The target is a DUF1840 domain-containing protein from Vibrionaceae. Its binding site combines strands with neighbouring helices and loops, and the binder is an antibody Fv.

Target sequence: MLITFHSKGSNDITMFGDIAQQLIHMMGFCETVPGAIREEDIAQALKNLKDDINKAKQENKQSGITADSTIEPNPLDADLDDDEFEPEISLSVRAMPLITLLESAVNEKSYVMWE

Starting Fv: VH: EVQLVESGGGLVQPGGSLRLSCAASGFTFSDNGMNWVRQAPGKGLEWVGEIQTKWSSYTTHYAESVKGRFTISRDDSKNSLYLQMNSLKTEDTAVYYCARERYVLVNPYAFSAYLDPWGQGTTVTVSS VL: DIVMTQTPLSLSVTPGQPASISCKSSQSLVFKQGLTLLNWVLQKPGQSPQRLIYEGSNRFSGVPDRFSGSGSGTDFTLKISRVEAEDVGVYYCMQILEGYTFGQGTKLEIK

Modelled complex:
């Protein structure tokens, strides 16, 4: 299922529903589809999203360093771009189009909606 | 590394039931949509259905040929995908693959999707 | 329901010669934001399917540049500029707009 995000003055963003639903949850407001976030809440939604992305990055680093000892650690695995080659692109990359749209919405004093 | 292993295939009579399993490893299973695809002997690929993640409330979709007879479920705590097949017909005879849904950024505004990896398949034979 | 139609269903090619496979959808696969919701999948003999091309024309890592995809809307083409022995298999187009639907497959053989 495809979900499209819209805000005045920005190009629409289209992504598959699993990516979109995860990011919508991370914004911390309306979670229904269709849904929206009011102009006055966009700055907080943007902050919430960025905070959750940073938290996920820290957890992935710790998990990669302290992974189950049944798998022999490989020095290249510590710095491999596994997150960039995995079935999902890294959470940071997945979120970037939406972050850009939210940043524009703050500046343009616009709501954001999706369907 | 990343693996999908199907199991539970076998011989079953028409009208019977069978439950397939797909064991996942090497990735965060709970973050990925999952699919079943089948291939009848000497035939092409046919999508059976999908199950989405907790973020989409585990929504399922099915091909018309299996609606009402097949049920897809998952257990994220066991990294496992399931296919419950009921009221089996001879035309359900196939190799059944599980496949992981992946996403790719196509341009700054849009993501597309694809299936990778696919498991090795498990064979279901529906015969009298 | 989106119907995917491939032609030809079987193709026999002399090594080093080009091959071309057509895929037509019953409705446009172009979606918002410039998405072309068509992929190509290859199944080599005795193997599970594997990814080949996404978004109509983009090769996955490890796919030789002799493979090229083109088309838009409802009409899509996969071309192999110079067929090699390892290219033998069945090629499927696949729509991802509404669920997933495969074409019938095109079996590529070496003469």
């Amino acid at each position: 299922m495809l979900i499209t995000f819209h805000s005045k003055g920005s190009n629409d963003i289209t992504m598959f529903g699993d990516i979109a639903q995860q990011l919508i949850h991370m914004m911390g407001f309306c979670e229904t589809v269709p849904g929206a976030i009011r102009e006055e809440d966009i700055a907080q939604a943007l902050k919430n999203l960025k905070d959750d992305i940073n938290k996920a990055k820290q957890e992935n680093k710790q998990s990669g360093i302290t992974a189950d000892s049944t798998i022999e650690p490989n020095p290249l695995d510590a710095d491999l771009d596994d997150d960039e080659f995995e079935p999902e692109i890294s959470l940071s990359v997945r979120a970037m189009p939406l972050i850009t749209l939210l940043e524009s919405a703050v500046n343009e004093k616009s709501y954001v909606m999706w369907e | 590394e990343v693996q999908l292993v199907e199991s539970g295939g076998g011989l079953v009579q028409p009208g019977g039931s069978l439950r397939l399993s797909c064991a996942a490893s090497g990735f965060t299973f709970s973050d990925n949509g999952m699919n079943w695809v089948r291939q009848a002997p000497g035939k092409g690929l046919e999508w059976v259905g999908e199950i989405q993640t907790k973020w989409s409330s585990y929504t399922t979709h099915y091909a018309e040929s299996v609606k009402g007879r097949f049920t897809i479920s998952r257990d994220d705590s066991k990294n496992s995908l399931y296919l419950q097949m009921n009221s089996l017909k001879t035309e359900d005879t196939a190799v059944y693959y599980c496949a992981r849904e992946r996403y790719v950024l196509v341009n700054p505004y849009a993501f597309s999707a694809y299936l990778d990896p696919w498991g090795q398949g498990t064979t279901v034979t529906v015969s009298s | 329901d989106i119907v995917m139609t491939q032609t030809p269903l079987s193709l026999s090619v002399t090594p080093g010669q080009p091959a071309s496979i057509s895929c037509k959808s019953s409705q446009s696969l172009v979606f918002k934001q410039g998405l072309t919701l068509l992929n190509w999948v290859l199944q080599k003999p005795g193997q599970s399917p594997q990814r080949l091309i996404y978004e109509g024309s983009n090769r996955f890592s490890g796919v030789p540049d002799r493979f090229s995809g083109s088309g838009s809307g409802t009409d899509f083409t996969l071309k192999i500029s110079r067929v090699e022995a390892e290219d033998v298999g069945v090629y499927y187009c696949m729509q991802i707009l509404e669920g997933y639907t495969f074409g019938q497959g095109t079996k590529l053989e070496i003469k």

All structures, and all gains, losses and ties in binding, are computed rather than measured. Numbering is sequential along each chain. Binder residues are labelled VH or VL, and unlabelled residues belong to the target.

At the start, CDR-H3 pairs with the target strand at Thr14, CDR-H2 meets the helix bearing Asp18, and CDR-L1 covers Leu2 and Thr4. Each variant is compared with the parent sequence, the best design up to that point.

## Variant 1

VH Tyr103Phe and VH Ser112Lys alter CDR-H3. The tyrosine rests against Phe16 and Ile19 and hydrogen-bonds to Asp18, while the serine grazes Phe16. The variant is expected to bind far more weakly than the parent sequence and is dropped. No reliable binding arrangement emerges, so either the missing hydroxyl or crowding by the long, charged lysine could be responsible.

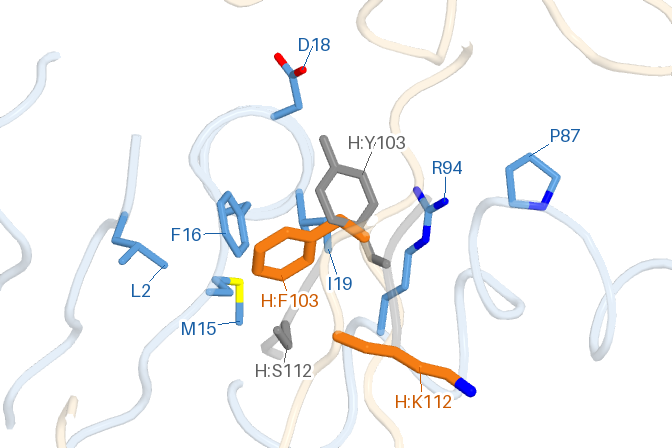
VH Tyr103Phe and VH Ser112Lys are overlaid on the parent pose near Phe16, Asp18 and Ile19, with old side chains gray, new ones orange and target residues blue. Throughout, dashed lines are the polar contacts of just the one model drawn; the description keeps to bonds found in a majority of the models.

## Variant 2

VH Gly33Ala, VH Pro108Trp and VH Ala110Val enlarge residues that only skim the target: the glycine at Asp18, the proline at Ile13 and Pro97, and the alanine at Thr14. Introducing them leaves predicted affinity about the same, and the parent sequence stands. The tryptophan meets Met96 and Pro97, but losses elsewhere, including the bond from VH Tyr103 to Asp18, may offset this.

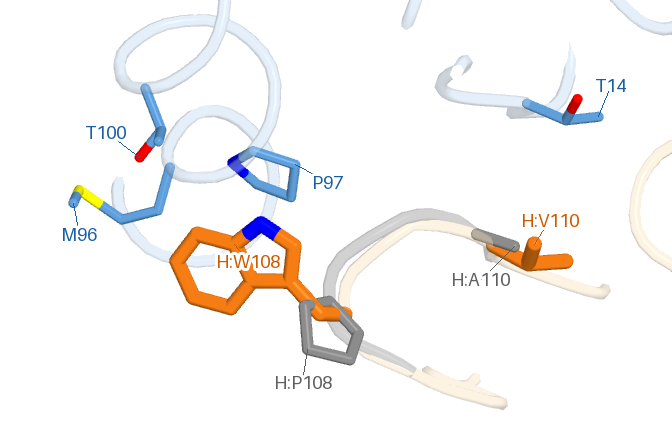
VH Pro108Trp and VH Ala110Val appear with Thr14, Met96, Pro97 and Thr100.

## Variant 3

VH Thr53Ser and VH Phe111Asp accompany VH Pro108Trp. The threonine hydrogen-bonds to Asp18, the proline makes little contact, and the phenylalanine lies among Met15, Ile19, Ile89, Arg94 and Pro97. The predicted call is better, and all three edits carry forward.

The serine keeps the bonds to Asp18, and the tryptophan covers Met96, Pro97 and Thr100. VH Asp111 retains backbone pairing with Thr14 while adding a salt bridge to Arg94 and a hydrogen bond to the Phe16 backbone. VH Arg102 also gains a salt bridge to Glu88. The largely hydrophobic pocket around Met15 thus offers polar partners that plausibly suit a carboxylate, although no edit is isolated.

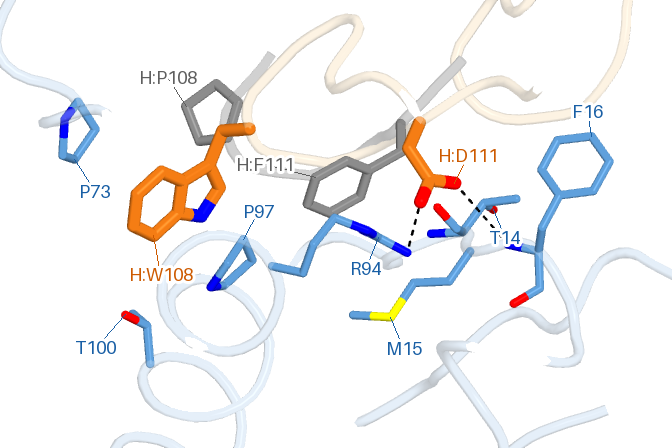
VH Phe111Asp and VH Pro108Trp are shown with Phe16, Arg94, Pro97 and Thr100.

## Variant 4

VH Asp111Phe and VL Lys32Asn replace the salt-bridge partners of Arg94 and Glu115, respectively. Binding is expected to be weaker than that of the parent sequence, which is retained. The phenylalanine reaches Ile19 and Pro97 again and the asparagine hydrogen-bonds to Thr4, but the Fv shifts. These contacts apparently do not compensate for the lost charge pairs.

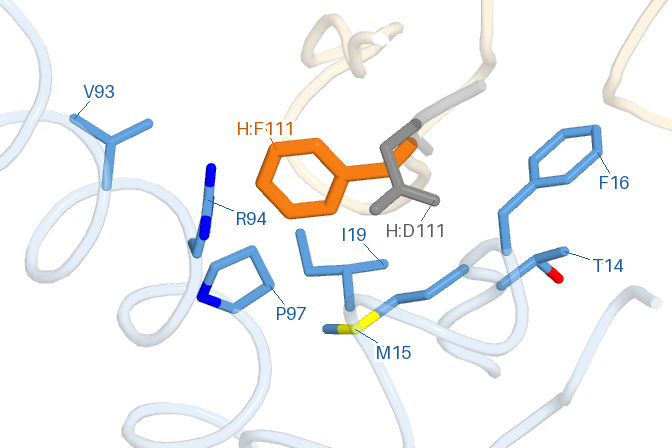
VH Asp111Phe is shown among Met15, Ile19, Arg94 and Pro97.

## Variant 5

VH Trp55Val changes a CDR-H2 ring lying along Gln21, Gln22 and His25, and VH Asp111Ser changes the partner of Arg94. Together they sharply decrease predicted affinity and are discarded. In a displaced pose, the valine reaches only Gln22 and the serine keeps only backbone pairing with Thr14. Both may be too small for their sites, and serine also lacks the charge.

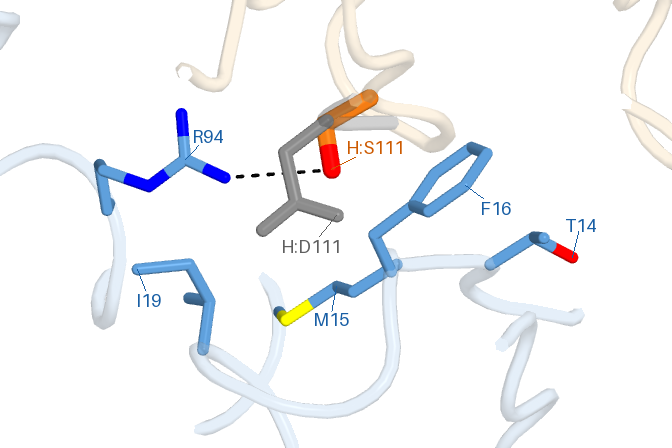
VH Asp111Ser appears with Thr14, Phe16 and Arg94.

## Variant 6

VH Asp111Tyr replaces the carboxylate held by Arg94 and the Phe16 backbone, and VL Lys32Ser replaces the lysine beside Thr4 and Glu115. The computed call is far worse, so neither is kept. The Fv cannot be placed with confidence, and removal of both charges is only a likely explanation.

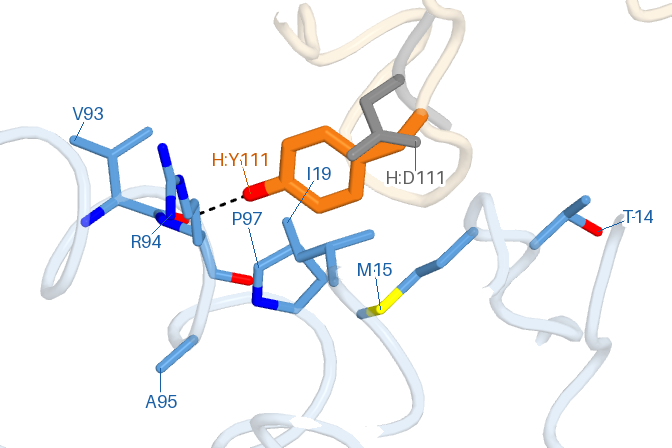
VH Asp111Tyr is drawn with Met15, Ile19, Arg94 and Pro97.

## Variant 7

VH Gly33Ala and VH Ser112Thr each add a methyl group. In this parent sequence, the CDR-H1 glycine bonds to Asp18 through its backbone, and the serine brushes Phe16. The variant is expected to bind more strongly and becomes the parent sequence. The contacts are unchanged and do not explain the gain, though both residues might restrict loop flexibility.

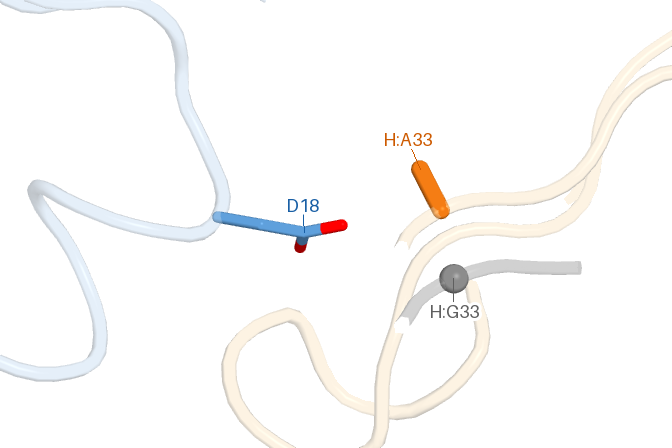
VH Gly33Ala is shown beside Asp18.

## Variant 8

VH Trp55His alters the residue facing Gln22 and His25, and VH Asp111Met alters the one bridging to Arg94. Introducing them greatly lowers modelled affinity, and both are dropped. The Fv moves, with the histidine touching Gln22 but losing the hydrogen bond and the His25 contact. Methionine meets Ile19 and Arg94, but nonpolar contact again seems a poor substitute for the carboxylate's bonds.

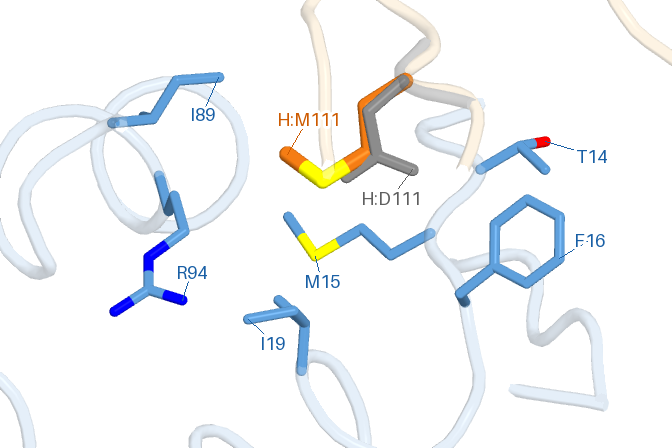
VH Asp111Met appears with Phe16, Ile19 and Arg94.

## Variant 9

VH Arg100Gly changes a residue in faint contact with Glu88. VH Tyr109Pro changes one that hydrogen-bonds to Asn11, leans on Ile13 and pairs with the Thr14 backbone. The predicted call is far worse, and the parent sequence stands. In a shifted pose, proline touches Ile13 and Pro97 but makes neither bond. Lacking an amide hydrogen, it probably disrupts strand pairing, while the glycine may loosen the loop's base.

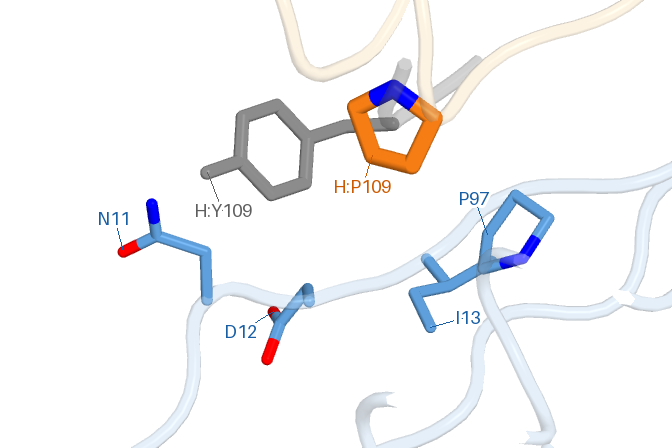
VH Tyr109Pro is shown with Asn11, Asp12, Ile13 and Pro97.

## Variant 10

VH Tyr103Ile replaces a residue that contacts Phe16 and Ile19 and pairs with the Ile89 backbone, and VH Tyr109Arg replaces the ring beside Asn11 and Ile13. The variant is expected to bind more weakly than the parent sequence and is set aside. The pose changes, and isoleucine touches Phe16 and Ile89 without the backbone bond. Arginine preserves Thr14 pairing but loses Ile13 and the Asn11 hydrogen bond, suggesting that the side chain matters here too.

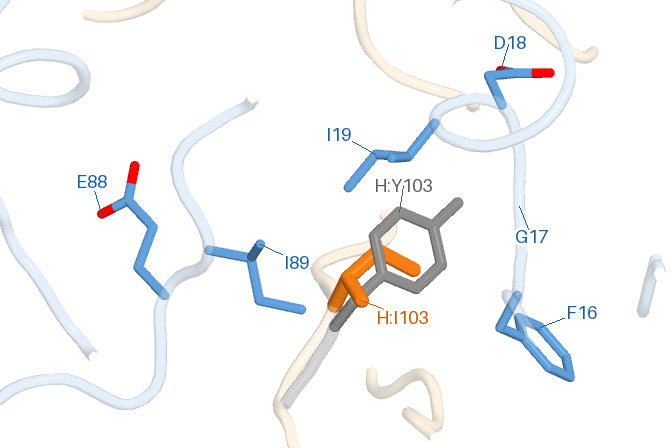
VH Tyr103Ile is drawn with Phe16, Ile19 and Ile89.

## Variant 11

The edits are VH Asp31Ile, VH Arg102Met and VH Tyr103Phe. The aspartate has no persistent contact, the arginine pairs with Glu88, and the tyrosine meets Phe16, Ile19 and Ile89. Introducing them decreases predicted affinity, so none carries forward. Isoleucine and methionine both reach Thr70, and phenylalanine keeps the ring contacts without the Ile89 backbone bond. Losing that bond and the Glu88 salt bridge may outweigh the added contact.

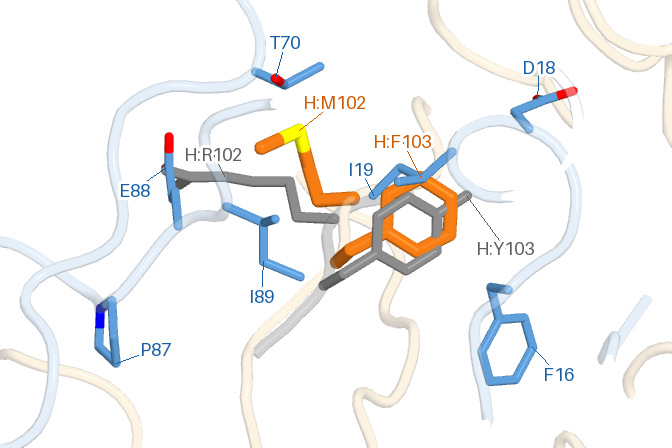
VH Tyr103Phe and VH Arg102Met appear with Phe16, Thr70, Glu88 and Ile89.

## Variant 12

VH Leu105Trp, VH Thr112Leu and VL Phe31Asp come together. The original leucine sits against Ile89 and Arg94, the threonine grazes Phe16, and the phenylalanine covers Leu2 and Thr14. The computed call is far worse, and the variant is dropped.

The tryptophan extends to Pro75, Val93 and Pro97, and the new leucine presses on Phe16, but the aspartate loses Leu2. The Fv shifts and VH Trp55 leaves His25. Added bulk may displace the binder, and a charge probably suits the nonpolar Leu2 surface poorly.

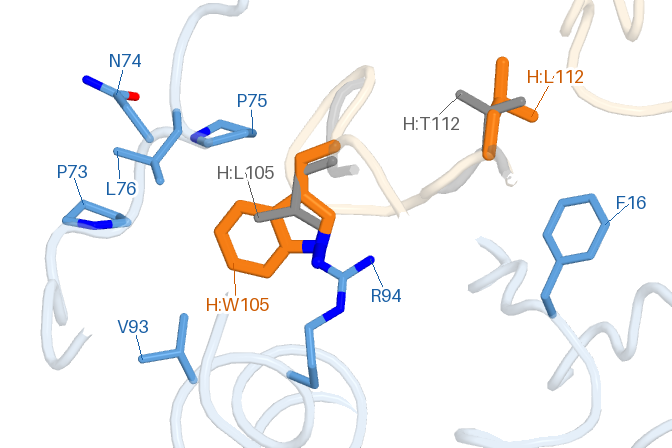
VH Leu105Trp and VH Thr112Leu are shown with Phe16, Pro75, Val93 and Arg94.

## Variant 13

VH Arg102Gly and VH Trp108Gly change the partner of Glu88 and the ring over Met96, Pro97 and Thr100. Binding is expected to be far weaker than that of the parent sequence, which is retained. In the altered pose, VH Gly102 has no lasting contact and VH Gly108 only skims Pro97. Lost charge pairing, lost hydrophobic burial and a more flexible CDR-H3 could all contribute.

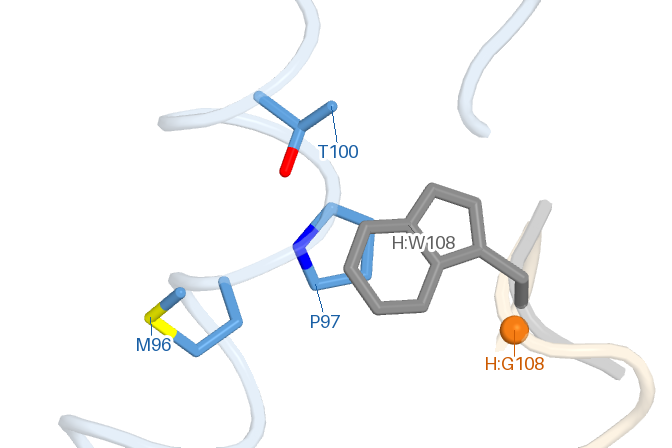
VH Trp108Gly appears with Met96, Pro97 and Thr100.

## Variant 14

VH Ala110Val enlarges a residue lightly touching Thr14 and Arg94, and VL Asn58Lys changes a CDR-L2 residue without stable target contact. Introducing them increases predicted affinity, and both enter the parent sequence. Valine settles against Thr14, and VH Tyr109 gains a backbone hydrogen bond to Arg94. Valine's preference for strand geometry may help, although the same edit was part of the neutral variant 2. The lysine makes no steady contact but might complement the acidic target at a distance.

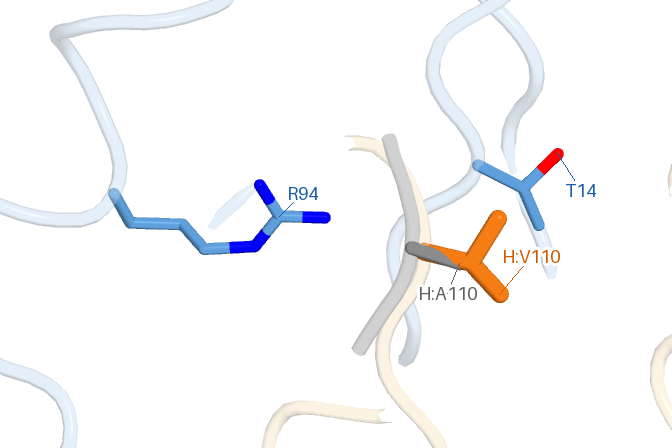
VH Ala110Val is shown with Thr14 and Arg94.

## Variant 15

VH Asp111Gly changes the residue bonded to Thr14, Phe16 and Arg94, and VL Leu37Met changes one resting on Leu2 and Phe16. The predicted call is far worse, and neither is kept. There is no dependable pose to interpret, but the result agrees with the other replacements of VH Asp111.

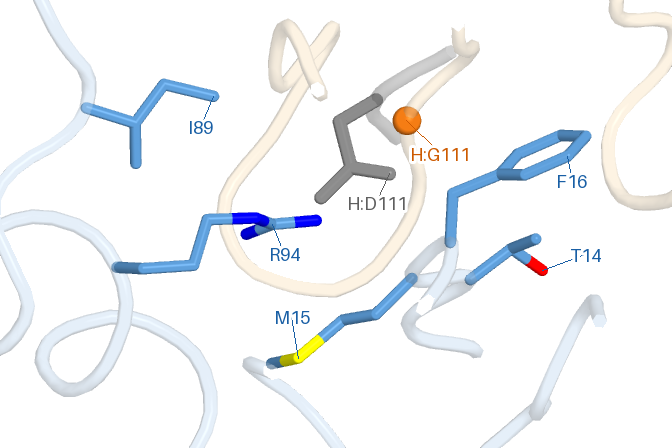
VH Asp111Gly is overlaid on the parent pose near Thr14, Phe16 and Arg94.

## Variant 16

VH Asp111Trp and VH Ala113Met enlarge the partner of Arg94 and a small residue against Phe16. The variant is expected to bind far more weakly than the parent sequence and is discarded. Tryptophan contacts Met15, Ile89, Val93 and Arg94 without the carboxylate's bonds, and methionine stays on Phe16. The Fv shifts and loses contacts at Gln22 and Glu88, suggesting that the extra bulk is poorly accommodated.

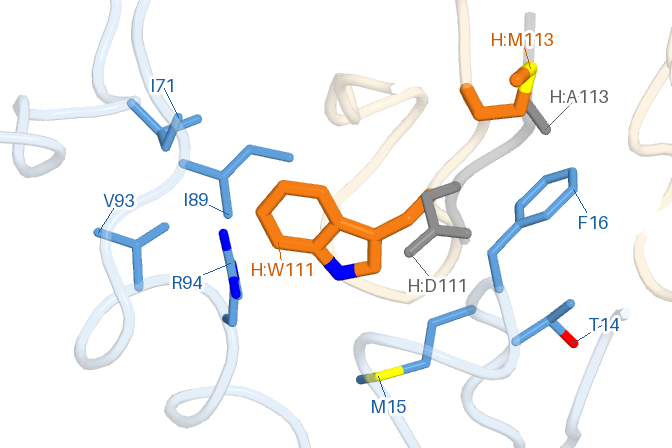
VH Asp111Trp and VH Ala113Met appear with Met15, Phe16, Ile89 and Arg94.

## Final design and target preferences

The best design is variant 14, which has a confidently modelled interface and is predicted to bind far better than the start. It carries VH Gly33Ala, VH Thr53Ser, VH Pro108Trp, VH Ala110Val, VH Phe111Asp, VH Ser112Thr and VL Asn58Lys.

Final Fv: VH: EVQLVESGGGLVQPGGSLRLSCAASGFTFSDNAMNWVRQAPGKGLEWVGEIQSKWSSYTTHYAESVKGRFTISRDDSKNSLYLQMNSLKTEDTAVYYCARERYVLVNWYVDTAYLDPWGQGTTVTVSS VL: DIVMTQTPLSLSVTPGQPASISCKSSQSLVFKQGLTLLNWVLQKPGQSPQRLIYEGSKRFSGVPDRFSGSGSGTDFTLKISRVEAEDVGVYYCMQILEGYTFGQGTKLEIK

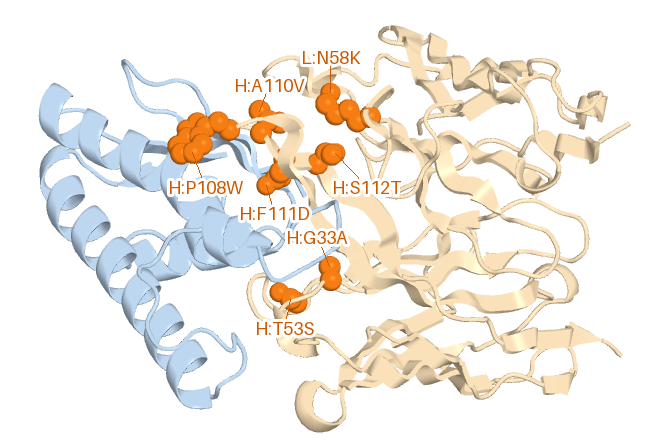
The final complex shows the target in pale blue and the binder in pale orange, with side chains that differ from the start as orange spheres.

Because every variant combines edits, preferences at single positions are inferences. The predictions favor a CDR-H3 that pairs with the Thr14 backbone through VH Tyr109 and VH Asp111, with the aspartate also engaging Arg94 and the Phe16 backbone. Around this core, they favor positive side chains at VH 102 and VL 32, opposite Glu88 and Glu115, and small hydroxyl residues at VH 53 and VH 56 for Asp18. Aromatic rings suit the flanking surfaces: VH Trp55 on Gln22 and His25, VH Tyr103 on Phe16, VH Trp108 on Met96 and Pro97, and VL Phe31 on Leu2.

The predictions disfavor removing the charge pairs, shrinking those rings, placing proline in the paired strand, or putting long side chains at VH 112 and VH 113 beside Phe16. Most consistently, they disfavor variants that give up VH Asp111, whether its replacement is small, flexible or aromatic.